# Editing a minibinder against ribosomal protein uL5

The target was the bacterial large ribosomal subunit protein uL5.

Target sequence: MKKVKKNTMTREKKLMEELKIDNVHAVPVIKTVAVNCGVGKQRDDKVFIEAVKNDLARITGQKPQERKARKAVAGFNVRQGNLVGLRVTLRGQRMRDFIEKFVNVTLPRVRDFRGVLLKSFDRNGNLNIGLPEQLAFPEINAEKTDVIFGVQVTFVTTAKNQDQALALFKSHGFVFRDDSADDLT

Starting binder: DEEEERELEILYEDFMDAYDYTEELIDYDRNEYHDEEAIKTLERFLRILEFLLRELKEGRMNAEELREGFDEFEEMQDEFREQAREQQ

Structure prediction before any mutation:
Amino acid sequence: MKKVKKNTMTREKKLMEELKIDNVHAVPVIKTVAVNCGVGKQRDDKVFIEAVKNDLARITGQKPQERKARKAVAGFNVRQGNLVGLRVTLRGQRMRDFIEKFVNVTLPRVRDFRGVLLKSFDRNGNLNIGLPEQLAFPEINAEKTDVIFGVQVTFVTTAKNQDQALALFKSHGFVFRDDSADDLT
Amino acid sequence: DEEEERELEILYEDFMDAYDYTEELIDYDRNEYHDEEAIKTLERFLRILEFLLRELKEGRMNAEELREGFDEFEEMQDEFREQAREQQ
């Protein structure tokens, strides 16, 4: 006897209707979320690095991986193998939980947040959102935080274009605003 | 070590999530969409994931090897999705 999972595929079916996609396997999905912090300038500051590692682990529930420089850069103090960043890649349920908190808690805590700018999409439909301070995340206690750092959140998708990506992210609860230049210049 | 054990836990969760999703897609195709070729491909995905889960459980592959296997699986998923998009 087969059990029907009542809420499964609900987002996919809505996207099929909206995007006029007949094949469920062609529906865009969010594959992974990468949470990244660049630390190249502070790579020798062990206190800073450990603070970032701890905060990223609190934010994501997952210990970050170190990113190392692949090439030495002439004229700069960066050699192959030097630490340049800390990254967490989220998949599956951890990713879905992160997305829900990000949309419903983190983004509303951002000062003057009025929606994600449409220019935050790349040409492949991926979304990149930078937060200047990790304090936006509810897992971080501002009163006990000695270190402030920026966090870059990248959402990797299977969307073919920006229109599909926009529909996909709206289905996850993201709010967008227009990049109107007249508005801000 | 502790980092290895944590990565294996993450991999297990990733494999199980992909397995559950693949089963969900098979159920959809059997009940609503009726794409027999898609079902065959998805059943192959289940067998690959079962293999990765077994190797993880038996300790025959380390976290790096299992991650590489999952990356290869994800490439197969991308190819499957791309074929579906081309038929759209």

All structures and binding effects described here were computed, not measured.

## Along the binder's first helix

Step 1 changed R to E at position 6, which had only grazed target K63, and E to D at position 13, which had formed a salt bridge with target R94. Under these edits, predicted affinity rose, and the variant became the incumbent. D13 kept the bridge, while E6 packed against K63, paired with its charge and hydrogen-bonded to its backbone. Placing an acid beside that lysine probably helped, though neither edit was tested alone.

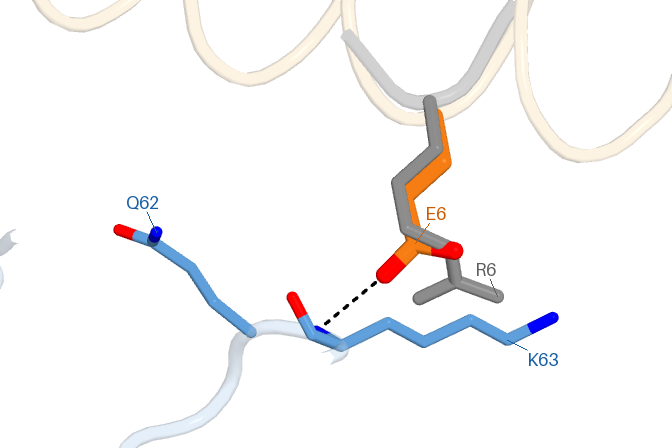
R to E at position 6, with the old side chain in gray, the new one in orange and target Q62 and K63 in blue. The close-ups each come from a single predicted structure, whose polar contacts are dashed; the text follows the consensus of the predictions, so the two can differ.

Step 2 changed Y to V at position 28, where the ring had lain against target M9, K13 and V24. Carrying valine, the binder was predicted to bind better than the incumbent, and the edit was kept. V28 touched only M9, but binder Y33 traded its packing on target N23 for M16 and V24. The smaller residue may have let Y33 settle onto that hydrophobic patch, outweighing hydrogen bonds lost elsewhere.

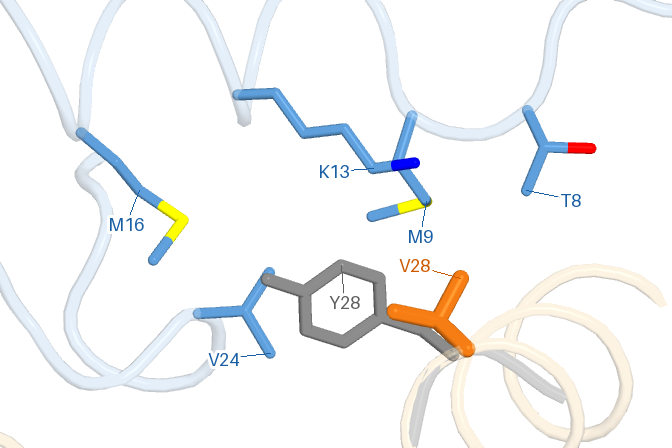
Y to V at position 28, near target M9, K13, M16 and V24.

Step 3 changed D to N at position 29, a hydrogen-bond partner of target H25, and E to K at position 37, which lay in the second helix without a stable target contact. On this prediction, the pair would weaken binding, so it was dropped. N29 retained the hydrogen bond and K37 remained off the interface, leaving the loss unexplained by contacts.

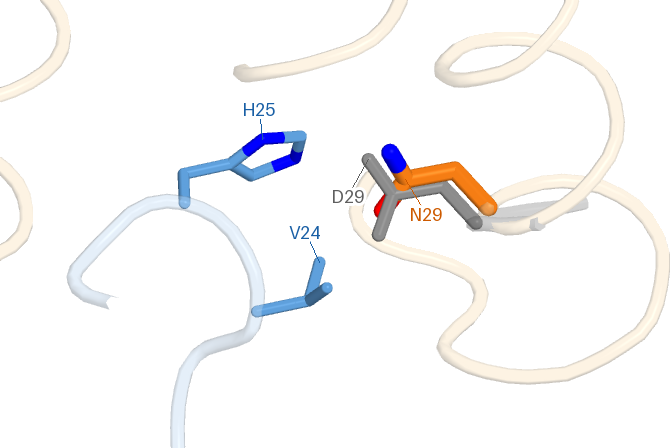
D to N at position 29, beside target V24 and H25.

Step 4 changed Y to L at position 33, which had rested on target M16 and V24. All told, the variant was modelled to bind more weakly, and the incumbent stayed. L33 lay against target N23 instead, and binder V28 picked up V24. Leucine apparently could not cover the patch as the longer aromatic side chain had.

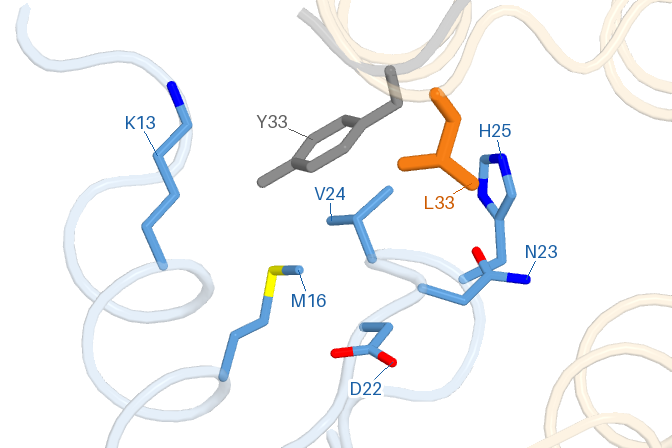
Y to L at position 33, among target M16, N23 and V24.

## Around target H25 and A26

Step 5 changed L to F at position 25, which had contacted target M9 and H25, and R to M at position 81, which had leaned on target T158. Under these edits, computed affinity fell, and neither was retained. F25 added target V24 to its contacts, but M81 left T158 and only brushed H25 and K31. Either the bulkier ring or the missing arginine could have been responsible.

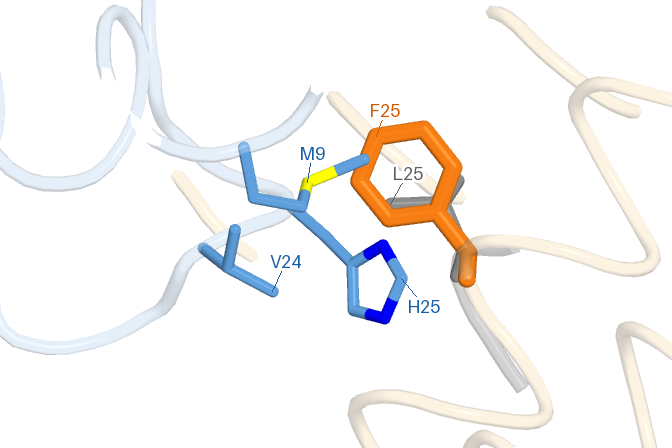
L to F at position 25, with target M9, V24 and H25.

Step 6 changed L to Q at position 25, against target M9 and H25, and R to E at position 85, against target A26 and K160. With both edits, predicted binding was impaired, and the incumbent stood. Each new side chain kept the same neighbours, though binder D17 lost its hydrogen bond to the backbone of target Q93. A polar amide may have suited M9 less well than leucine did, but its effect was not isolated.

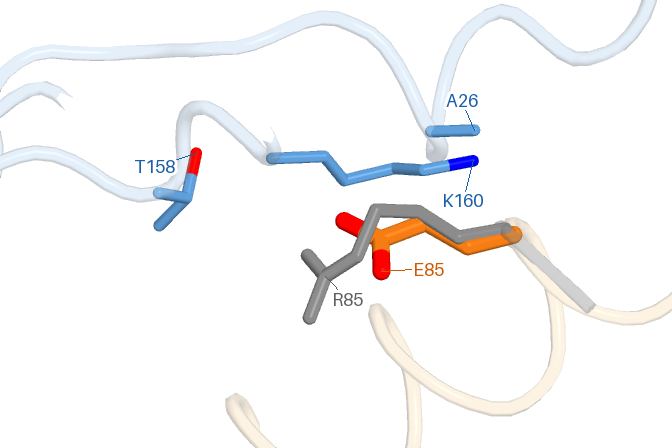
R to E at position 85, near target A26, T158 and K160.

Step 7 changed F to H at position 80, which had packed against target H25, and R to S at position 85, beside target A26 and K160. By this prediction, binding would be far weaker, and the pair was discarded. The variant could not be placed reliably on the target, so its contacts were unknown. Losing nonpolar surface from both positions on the third helix was a plausible cause.

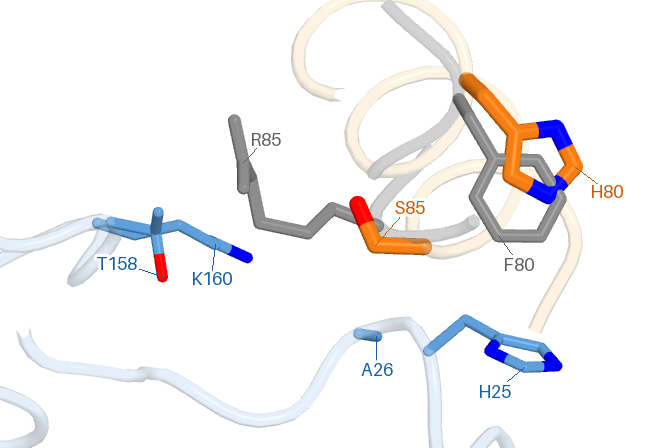
R to S at position 85 and F to H at position 80, overlaid on the earlier design's pose near target H25, A26, T158 and K160.

## The flanks of the interface

Step 8 changed E to W at position 24, which had touched target T8 and M9, and E to Y at position 32, which had formed a salt bridge with target K13. Overall, the variant was expected to bind more weakly and was set aside. W24 extended to target K5 and E12, but Y32 lost the bridge and binder L25 came off M9. Those losses may have outweighed the extra packing.

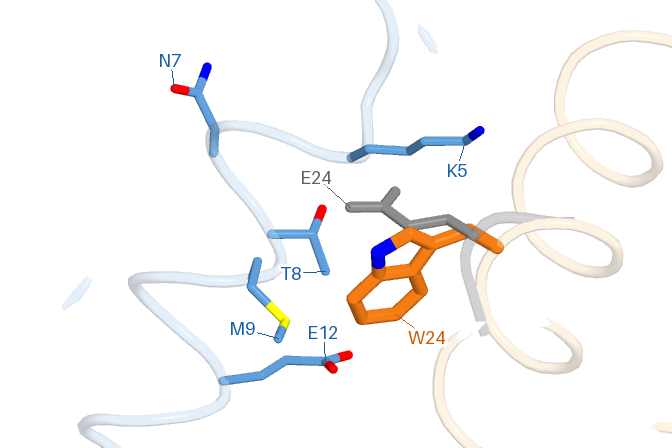
E to W at position 24, with target K5, T8, M9 and E12.

Step 9 changed D to K at position 13, the partner of target R94, and R to Q at position 85, on target A26 and K160. Under these edits, predicted affinity moved upward, and both entered the incumbent. Q85 preserved the packing and added a hydrogen bond to the backbone of target T158. Binder K13 lay against R94 despite their like charges, and binder D17 lost its salt bridge to target R96. The new hydrogen bond and packing may have paid for the poorer electrostatics, but the credit could not be divided.

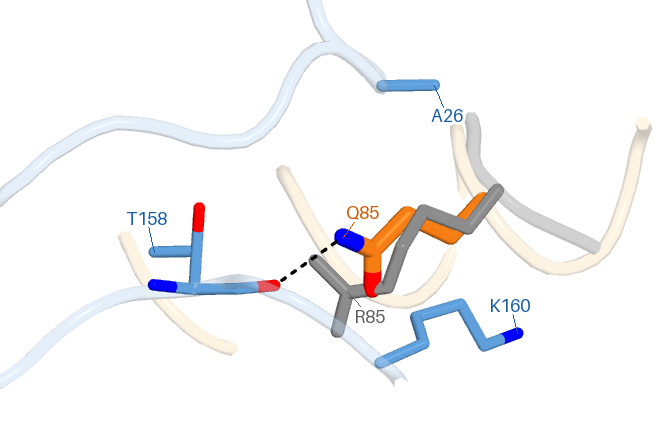
R to Q at position 85, beside target A26, T158 and K160.

## Around target R91 and R94

Step 10 changed D to Q at position 14 and E to D at position 74. Both original residues had packed against target R91, with E74 also forming a salt bridge. Carrying the pair, the binder was greatly impaired in modelled binding, and the incumbent remained. D74 kept the bridge without the packing, Q14 scarcely reached R91, and binder K13 stopped packing against target R94. Charge pairing alone seemed insufficient here.

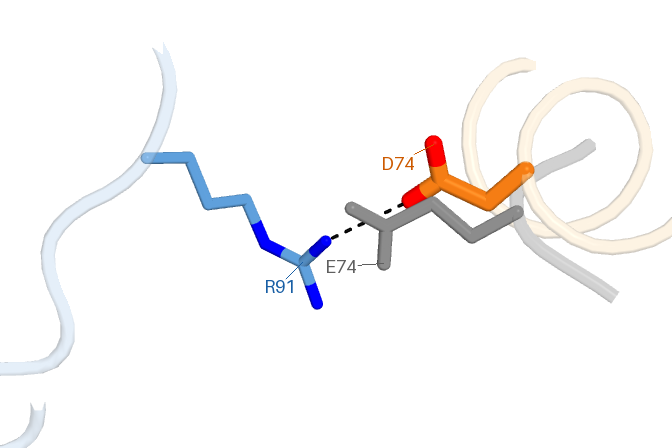
E to D at position 74, next to target R91.

Step 11 changed E to D at position 24, on target T8 and M9, and E to K at position 74, the partner of target R91. On this prediction, the edits would make binding much weaker, and they were dropped. D24 only skimmed M9, K74 had no lasting contact, and the binder shifted into a pose with different salt bridges. Repulsion between K74 and R91 was a likely contributor.

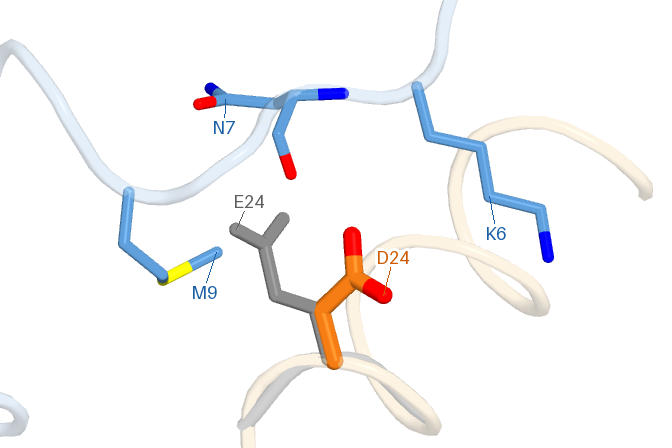
E to D at position 24, near target K6, N7 and M9, with the old binder overlaid on the new pose.

Step 12 changed D to L at position 29, which had hydrogen-bonded to target H25, and E to Y at position 74, opposite target R91. All told, the variant was predicted to bind far more weakly and was not kept. No dependable binding arrangement emerged. Each edit removed an acid with a polar partner, so either or both could have mattered.

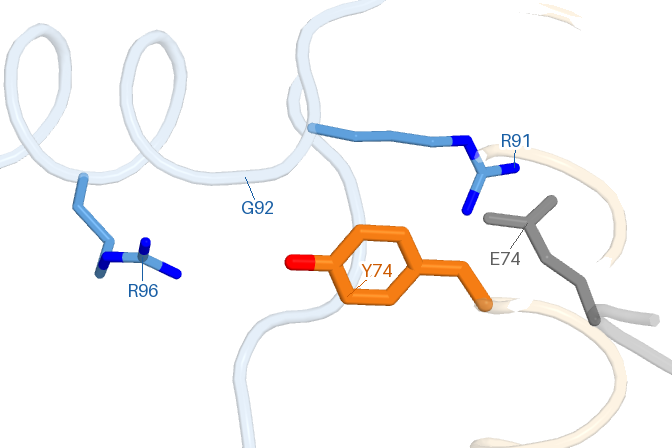
E to Y at position 74, with target R91, G92 and R96.

Step 13 changed only D to N at position 14, which had rested against target R91. Under this edit, computed affinity dropped sharply, and the aspartate stayed. N14 made no persistent target contact. Because the two side chains are nearly the same size, the negative charge probably mattered, perhaps by offsetting the cluster of target R91 and R94 and binder K13 and R67.

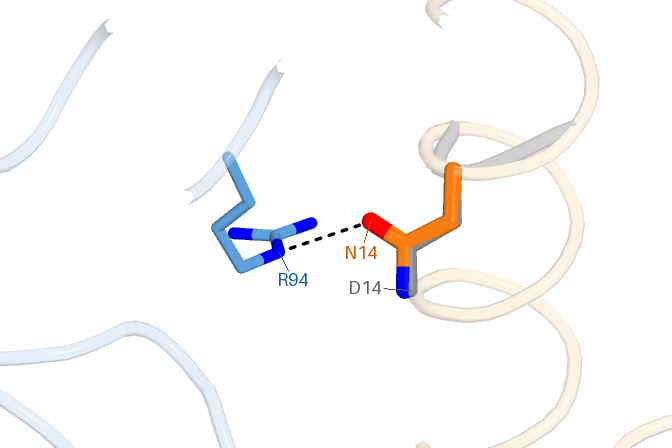
D to N at position 14, near target R94, with the old binder overlaid on the new pose.

## Toward the ends of the first helix

Step 14 changed I to W at position 10, which had contacted target Q62, and D to Q at position 35, a loop residue just within reach of target N23. With these edits, the binder fell below the incumbent in predicted binding, and both were discarded. W10 spread over target G61, Q62 and R94, and Q35 hydrogen-bonded to N23. However, binder K13 and D14 lost their packing on R94 and R91, suggesting that the large ring disturbed its neighbours.

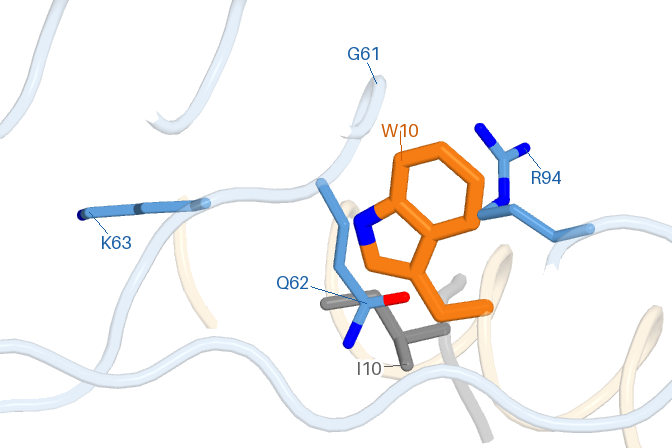
I to W at position 10, among target G61, Q62, K63 and R94.

Step 15 changed D to N at position 35, which had grazed target N23, and Q to E at position 77, which had no regular target partner. By this prediction, binding would be about the same, so the incumbent was retained. N35 still only brushed N23 and E77 found no partner, consistent with both positions being peripheral.

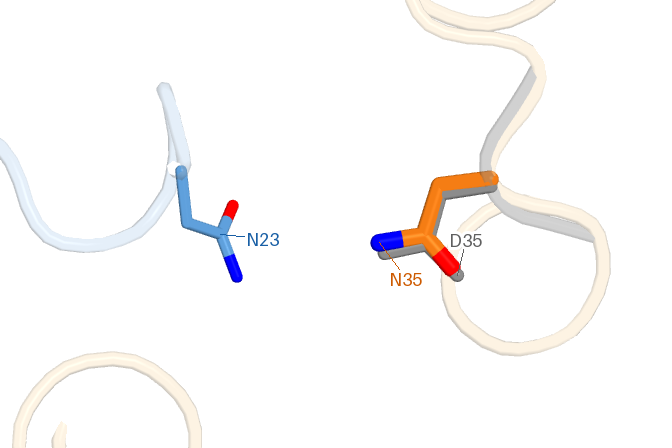
D to N at position 35, beside target N23.

Step 16 changed E to H at position 32, the salt-bridge partner of target K13. Overall, the variant was modelled to bind more weakly, and the glutamate stayed. H32 made no stable contact, pointing to the lost bridge as the likely cost.

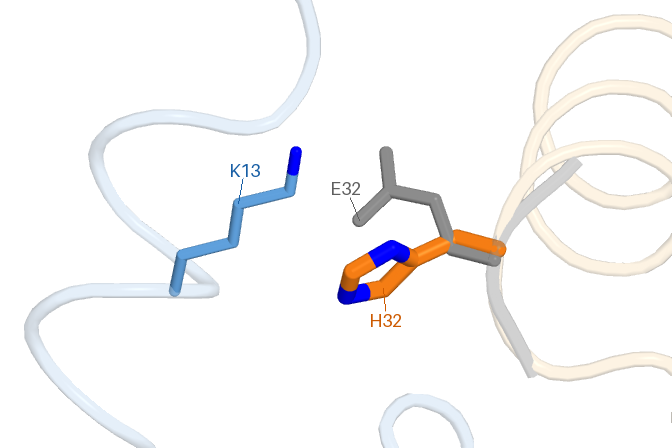
E to H at position 32, near target K13.

## What uL5 wants from a binder

The best design was the incumbent from step 9, predicted to bind far better than the start, with a confidently modelled interface. Its net edits were R to E at position 6, E to K at position 13, Y to V at position 28 and R to Q at position 85.

Final binder: DEEEEEELEILYKDFMDAYDYTEELIDVDRNEYHDEEAIKTLERFLRILEFLLRELKEGRMNAEELREGFDEFEEMQDEFREQAQEQQ

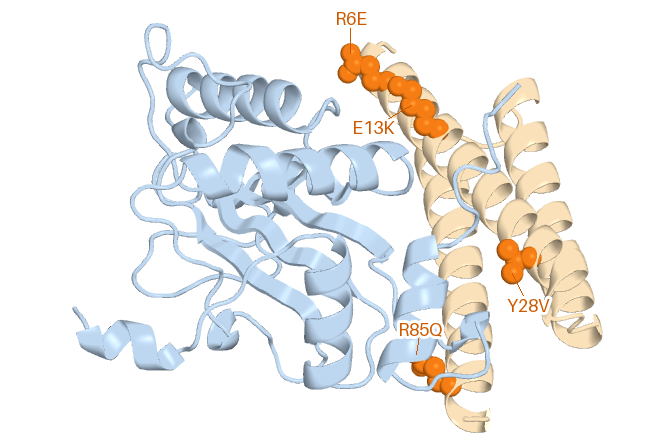
The final complex, with the target in pale blue, the binder in pale orange and side chains that differ from the start as orange spheres.

The predictions favored acids facing several of the target's basic residues: binder D14 and E74 at R91, E32 at K13, and E6 at K63. Single edits supported D14 and E32, whereas the evidence for E74 and E6 came from paired edits. Position 13 did not require an acid.

At the target's M9, M16, V24 and H25 surface, they favored a small hydrophobic residue at binder position 28 beside an aromatic Y33. Paired edits also supported keeping binder I10, L25 and F80 for packing, E24 against target T8 and M9, D29 and Q85 for hydrogen bonds, and R81 against target T158.

The predictions argued most strongly against neutralizing, shortening or reversing the acids around target R91, and against stripping the packing from binder positions 80 and 85 together. They also gave no support to adding bulk simply to reach more of the target: variants with larger aromatics at positions 10, 24 or 25 gained local contacts, yet all were predicted to bind more weakly.